# Mutating a minibinder against a Lentzea HicB antitoxin

The target was a HicB family antitoxin from a type II toxin-antitoxin system of Lentzea.

Target sequence: MSAAVHFESYSEGRANLKTLLDAAEQGRVATLRRDRHTAVVVDSDRMRHFLSSVVPSHASVVPENGGWSVFIPGLPVSADGNSFDEAITEMIDALREYAEDWQARLRDAPNHRENWGIVALIVLSTDEQLQAWLVG

Starting minibinder: MSREEKIEQLKEAKERLIELLRERLEGFELLEDEVDEENVFARVRLRVGNRSFVVELDGDLEVQRLSARLGKGRPEAEQEEVVEVVRERLRER

Here is the predicted structure of the unmutated complex.
């Protein structure tokens, strides 16, 4: 039983896609080299779990002006609501908008390129998982 | 333009943006302002009434991002004012 799966070219990876996916599902290290870059195939639930454990939100949820404000230091997102739950719901939407913006146009900006982990976490998470990440 | 000149201009642009926001928006409150010299950007967090906003400027003094979200669906008037002030500041450089 091999501990890892690796294919050295695009053609080999394409021909063996099922093997790569099966390895990832089993929690094995699965990699594919294309030219000078190596990609990793990882089960999404495993990746999300890892990211949630190492990328804390540091979200602040505070009562202000007769409602609630939510912000995350260091990220250009902000949300407000009349209740705690509403403010969290709006922050989830703000996070999804940021993740889309990041992938579309911000990923190479010096002040954003290091945010891949947060963006991946947002994309891989359900709303319920993001709520837990924000308040946990 | 040198890195140090970009940082100086960015600081001035940030302060001018804050001045314009304070002059133009009733109920303006500055929550946070920062210049990150390492990554050459500025961030301003502000509130107008019960809405908060985040504006980022890059080293070319362009708006990199403007973000705001209010849960009770009062979407546009205050946001449009903030956007217009930001756009006006950019025209003055």
């Amino acid at each position: 039983m091999s501990a890892a799966v690796h294919f050295e070219s695009y053609s080999e990876g394409r021909a063996n896609l099922k093997t790569l996916l099966d390895a990832a599902e089993q929690g094995r290290v699965a990699t594919l080299r294309r030219d000078r870059h190596t990609a990793v195939v990882v089960d999404s639930d495993r990746m999300r779990h890892f990211l949630s454990s190492v990328v804390p939100s540091h979200a602040s949820v505070v009562p202000e002006n007769g409602g609630w404000s939510v912000f995350i230091p260091g990220l250009p997102v902000s949300a407000d609501g009349n209740s705690f739950d509403e403010a969290i719901t709006e922050m989830i939407d703000a996070l999804r908008e940021y993740a889309e913006d990041w992938q579309a146009r911000l990923r190479d900006a010096p002040n954003h390129r290091e945010n891949w982990g947060i963006v991946a976490l947002i994309v891989l998470s359900t709303d319920e998982q993001l709520q837990a990440w924000l308040v946990g | 333009m040198s890195r140090e000149e970009k940082i100086e201009q960015l600081k001035e642009a940030k302060e001018r943006l804050i001045e314009l926001l304070r002059e133009r928006l009733e109920g303006f409150e500055l929550l946070e302002d920062e210049v990150d010299e390492e990554n050459v950007f500025a961030r301003v967090r502000l509130r107008v009434g019960n809405r908060s906003f985040v504006v980022e400027l890059d080293g070319d003094l362009e708006v990199q991002r403007l973000s705001a979200r209010l849960g009770k669906g009062r979407p546009e008037a205050e946001q449009e004012e903030v956007v217009e002030v930001v756009r006006e500041r950019l025209r003055e450089r």

All structures were computer models, and all effects on binding were predicted from them rather than measured.

## Step 1: F41E, R65Y and L70I

Binder F41 rested against target N111, while binder L70 only grazed target D80 and E90. Binder R65 lay against target P76 and Y98, hydrogen-bonded to the P76 backbone and formed a salt bridge with D101.

Set against the starting design, the variant was predicted to bind less well. It had no reliable pose, and no single mutation could be blamed.

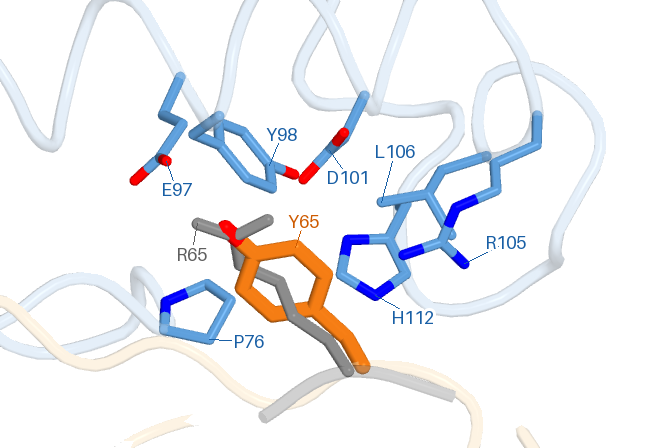
R65Y near target P76, Y98 and D101, with the old side chain gray, the new one orange and target residues blue. The close-ups each come from a single predicted structure, whose polar contacts are dashed; some don't hold up in repeat predictions, and the text doesn't count them.

## Step 2: R45D, R65L and R69E

Besides R65, this step replaced binder R45, which touched target F71 and hydrogen-bonded to the L75 and V77 backbone, and binder R69. The latter paired backbones with target D80, lay against A79 and A94, and formed salt bridges with E90, D93 and E97.

The predicted hold on the target was weaker, and the pose uncertain. Trading arginines for acids and a leucine plausibly suited this acidic surface poorly.

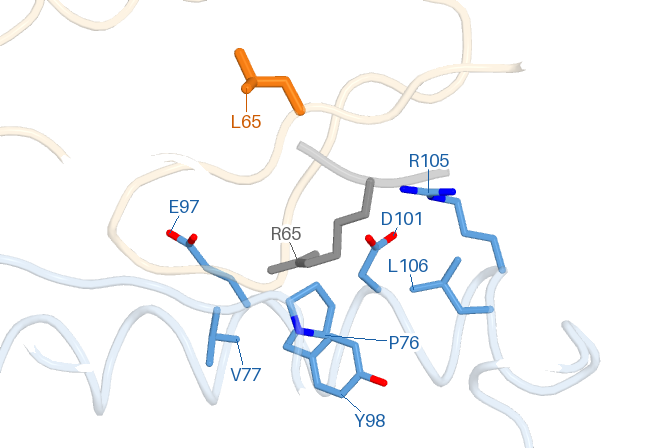
R65L near target P76, Y98 and D101, with the variant laid onto the earlier pose.

## Step 3: R45L, S67T and R69Y

Binder R45 and R69 were replaced with uncharged residues, together with binder S67, which hydrogen-bonded to the backbone of target P76.

The combination disfavored predicted binding. The model settled on no dependable arrangement, so contacts offered no explanation.

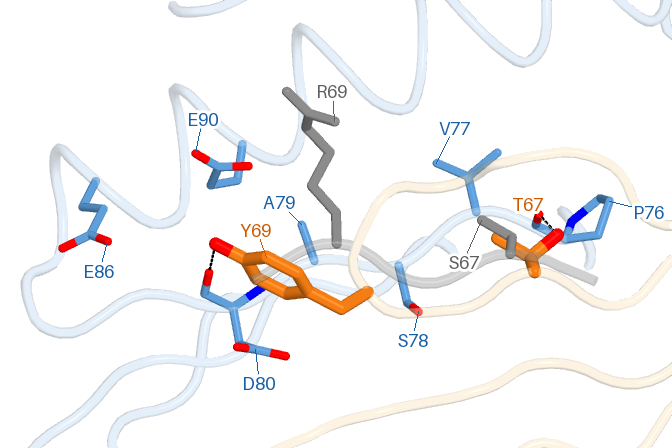
R69Y and S67T near target P76, S78, D80 and E90.

## Step 4: R69H

Binder R69, the partner of target E90, D93 and E97, was next changed alone.

The modeled complex suggested essentially unchanged binding, and the starting design was retained. H69 formed no salt bridges, but paired backbones with target S78 and D80 and lay against A79, D93 and A94. Backbone pairing and packing could apparently make up for the lost charge.

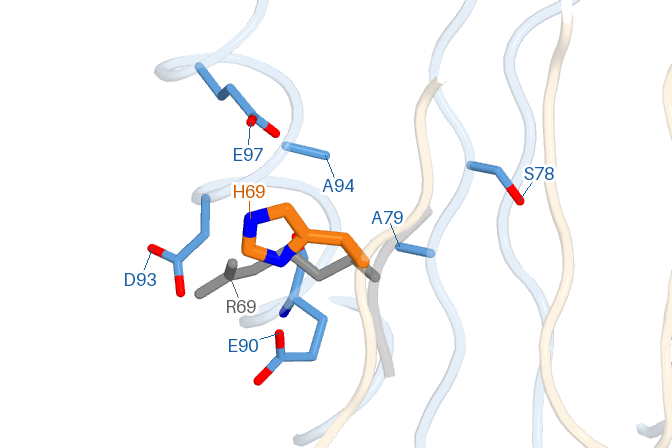
R69H near target S78, A79, D93 and A94.

## Step 5: L70A

Binder L70, in a loop, only skimmed target D80 and E90.

The variant outperformed the starting design in the prediction and became the best design so far. A70 made equally little contact, but its surroundings changed. Binder R51 gained a salt bridge with target D80, and binder S67 and R74 gained hydrogen bonds to the backbone of target S78 and G66, respectively. Bonds from binder G49 to target N65 and binder S52 to target D80 were lost. The smaller side chain may have let the loop settle more favorably.

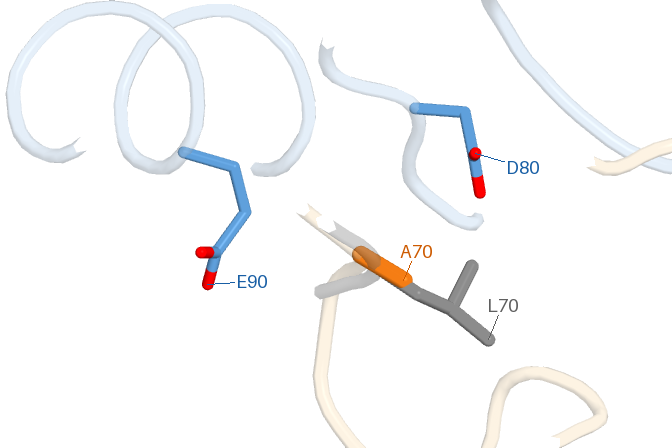
L70A beside target D80 and E90.

## Step 6: A68G

Binder A68, in the same loop, made marginal contact with target S78.

The predicted verdict was greatly improved binding, and A68G was carried forward with L70A. The glycine itself still hardly met the target, but binder V54 now reached target V77 and binder R69 hydrogen-bonded to the backbone of target E90. Glycine permits backbone angles that alanine resists, which may have helped these residues into place.

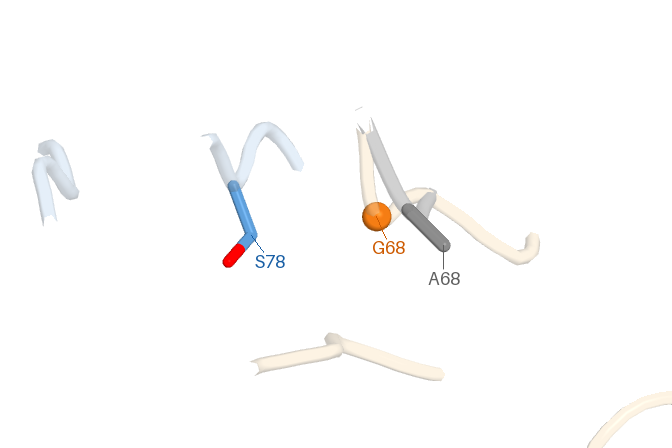
A68G beside target S78.

## Step 7: R65L, R69Y and A70D

Binder R65 bridged to target D101, binder R69 to target E90, D93 and E97, and binder A70 brushed target D80 and E90.

Compared with the best design so far, predicted binding was far inferior, with no trustworthy pose. Removing positive charges while adding an acid near target acids was a likely cause, although the effects could not be separated.

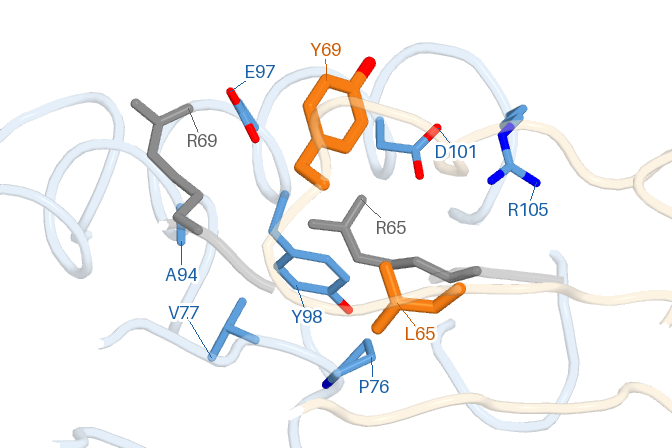
R69Y and R65L near target P76, E97 and D101, with the variant laid onto the earlier pose.

## Step 8: L46F

Binder L46, in the second strand, had no lasting contact with the target.

The binder's computed hold was about the same, and the mutation was not kept. F46 also stayed clear of the target, consistent with its neutral effect.

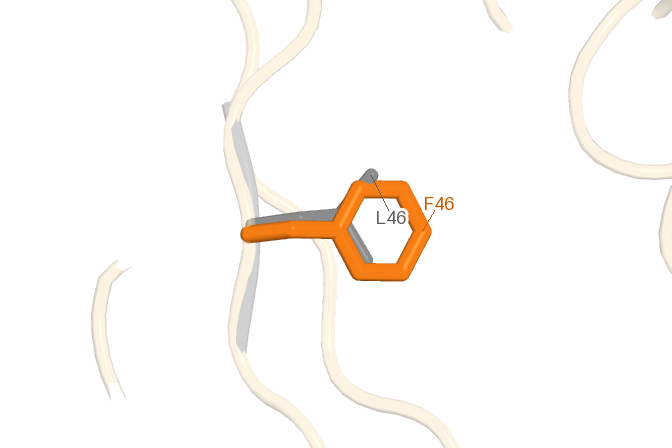
L46F, with no target residue close enough to be drawn.

## Step 9: R65Y

Binder R65, which packed against target P76 and Y98 and bonded to the P76 backbone and D101, was now mutated alone.

The mutation strongly disfavored predicted binding. Y65 lay against target P76, Y98, D101 and L106, but made neither the hydrogen bond nor the salt bridge. The pose shifted: binder R43 left target G74 and binder Q64 lost its bond to target H112, although binder R89 gained a salt bridge with target E97. Aromatic packing seemed a poor substitute for arginine's polar anchoring.

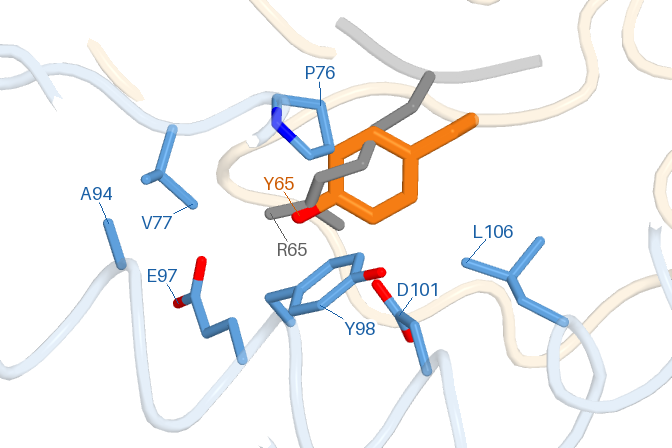
R65Y near target P76, Y98, D101 and L106.

## Step 10: K11R, L46F and L61V

None of these binder residues was in steady contact with the target.

The model suggested looser binding than for the best design so far. The new residues also stayed off the interface, yet binder V54 lost target V77, and binder R69 lost its contact with target A79 and its backbone pairing with S78. New contacts from binder R65 to target E97 and binder P75 to target R105 apparently did not compensate. The effect was presumably indirect.

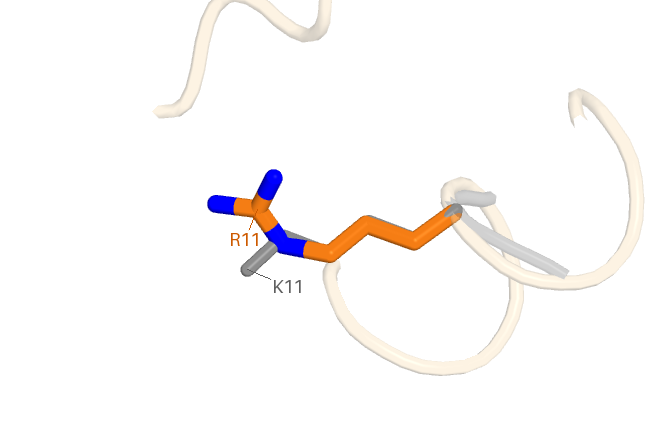
K11R, with no target residue close enough to be drawn.

## Step 11: A70V

Binder A70 lightly touched target D80 and E90.

In the prediction, the variant fell far short of the best design so far. V70 made no persistent target contact, binder K72 and R74 lost hydrogen bonds to target N82, and binder V54 parted from target V77. Since alanine had also beaten leucine, the loop probably needed a small residue here.

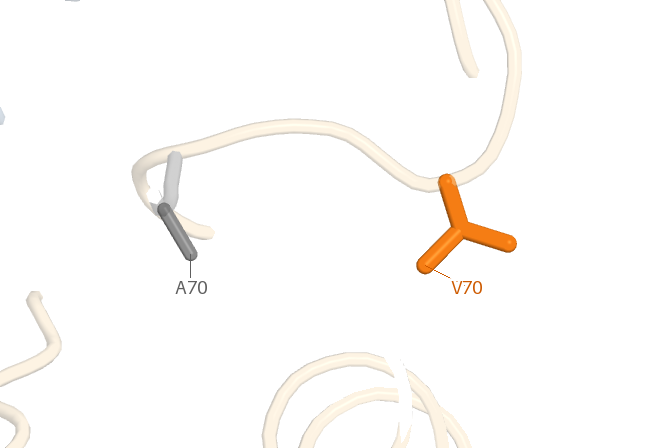
A70V, with the old binder laid onto the new pose and no target residue close enough to be drawn.

## Step 12: G71S

Binder G71 paired its backbone with that of target D80.

The computed verdict was roughly unchanged binding, so glycine stayed. S71 preserved the pairing, hydrogen-bonded to target E86 and the N82 backbone, and touched E90. Meanwhile, binder K72 lost its bond to target E86 and binder V54 its contact with target V77. Gains and losses may have canceled.

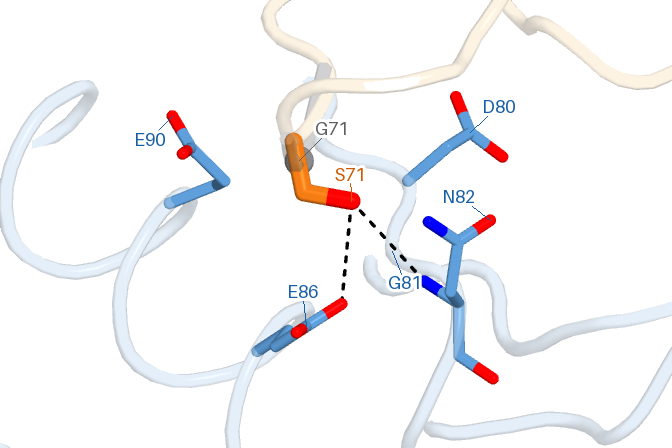
G71S near target D80, N82, E86 and E90.

## Step 13: R74D

Binder R74 formed a salt bridge with target D80 and hydrogen-bonded to N82 and the G81 backbone.

Predicted binding was inferior to that of the best design so far. D74 did not engage the target, and packing of binder R45 against target F71 and binder V54 against target V77 disappeared. Aspartate probably lacked both the reach and the charge to meet target D80.

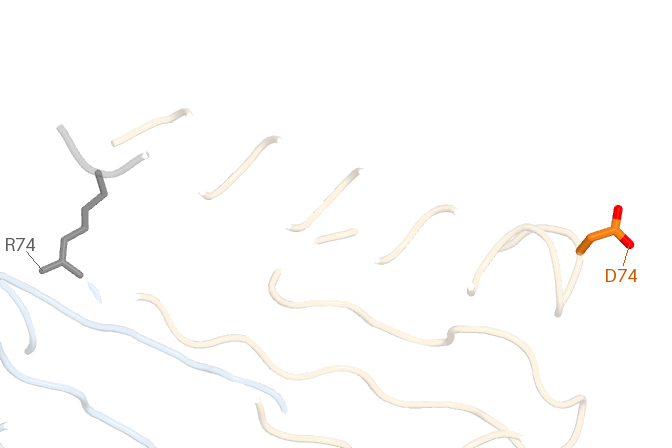
R74D, with the old binder laid onto the new pose and no target residue close enough to be drawn.

## Step 14: S52A, E56H and R69I

Binder S52 hydrogen-bonded to target S78 and D80. Binder E56 touched target P76 and bonded to H112, while binder R69 engaged target E90, D93 and E97.

The modeled hold was much weaker, and no credible pose emerged. Each mutation disturbed a polar contact, so their shares remained unknown.

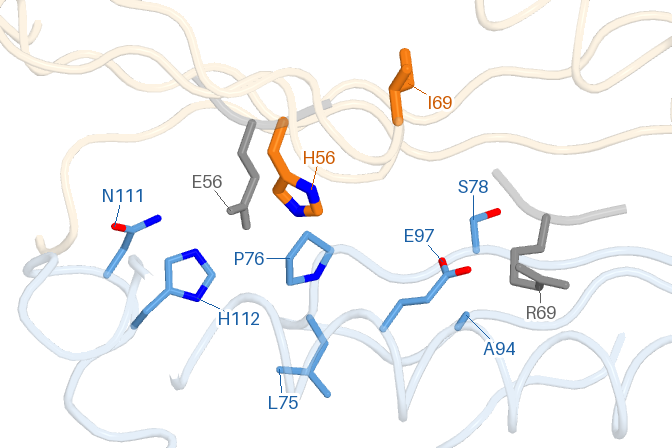
R69I and E56H near target P76, E97 and H112, with the variant laid onto the earlier pose.

## Step 15: R69D

Binder R69 paired backbones with target S78 and D80 and lay across the acidic helix bearing E90, D93 and E97.

The mutation heavily disfavored computed binding. D69 merely grazed target E97, and binder G71 and K72 lost their backbone bonds to target D80 and N82, respectively. Histidine had been tolerated in the starting design, so repulsion and lost packing probably mattered more than the missing salt bridges alone.

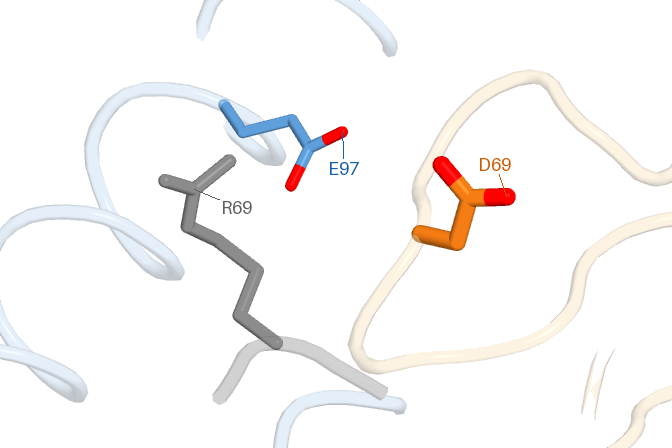
R69D near target E97, with the old binder laid onto the new pose.

## Step 16: K11R, A42L and E78P

Binder K11 and E78 sat in helices and A42 in the second strand, all without steady target contact.

The modeled complex suggested tighter binding, and all three mutations were carried forward. None engaged the target, while binder Q64 lost contacts with target L106 and H112, and binder K72 with target E86. The contacts did not explain the gain. An effect on the binder's own fold was possible, but no mutation could be credited individually.

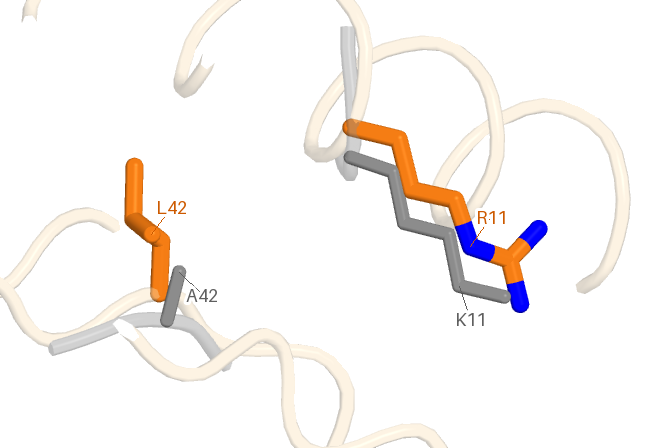
K11R and A42L, with no target residue close enough to be drawn.

## Step 17: F41R, R65A and G71S

Binder F41 lay against target N111, binder R65 bonded to target P76 and D101, and binder G71 paired with target D80.

The variant was predicted to perform far below the best design so far. R41 hydrogen-bonded to target N111 and S71 to the N82 backbone, but A65 retained only packing against P76. Binder R51 and R74 also lost their salt bridges with target D80. Given step 9, R65A was the likeliest cause, though it was not isolated.

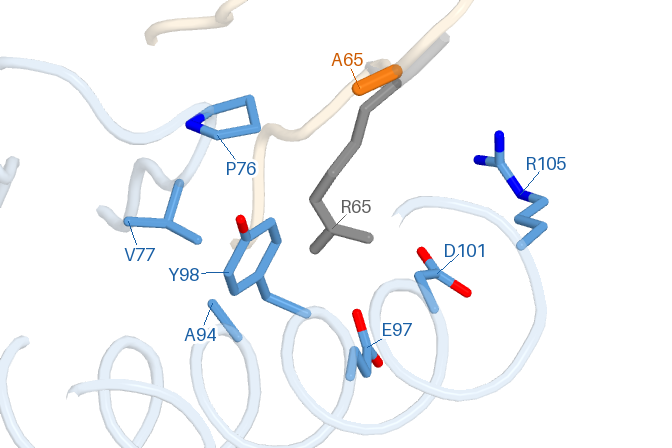
R65A near target P76, Y98 and D101.

## What the target wants from a binder

The best design overall came from step 16 and carried K11R, A42L, A68G, L70A and E78P. It had a confidently modeled interface and was predicted to bind far better than the starting design.

Final sequence: MSREEKIEQLREAKERLIELLRERLEGFELLEDEVDEENVFLRVRLRVGNRSFVVELDGDLEVQRLSGRAGKGRPEAPQEEVVEVVRERLRER

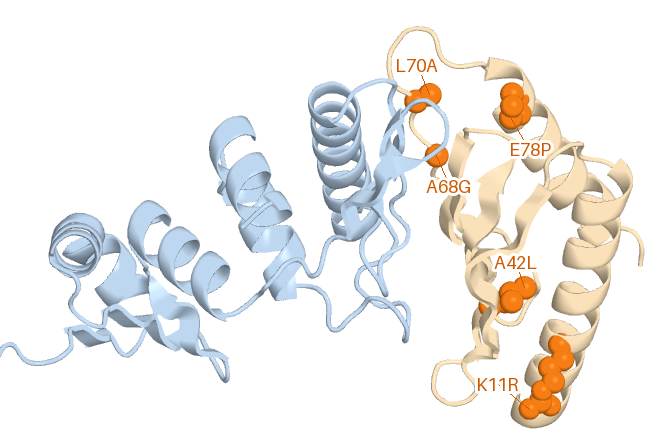
The final complex, with the target pale blue, the binder pale orange and side chains that differ from the start as orange spheres.

The predictions favored a binder that paired backbones with target S78 and D80 and offered arginines to the surrounding acids. Binder position 65 was best served by arginine, bonding to target D101 and the P76 backbone, and position 74 by arginine reaching target D80. Position 69 suited arginine against target E90, D93 and E97, although histidine was tolerated. Binder F41, V54 and E56 supplied packing against target N111, V77 and P76, respectively, but were never tested alone.

The favored loop had small residues: glycine at binder position 68, alanine at 70, and glycine or serine at 71. The predictions argued against acids at 69 and 74, tyrosine in place of R65, and bulkier side chains at 70.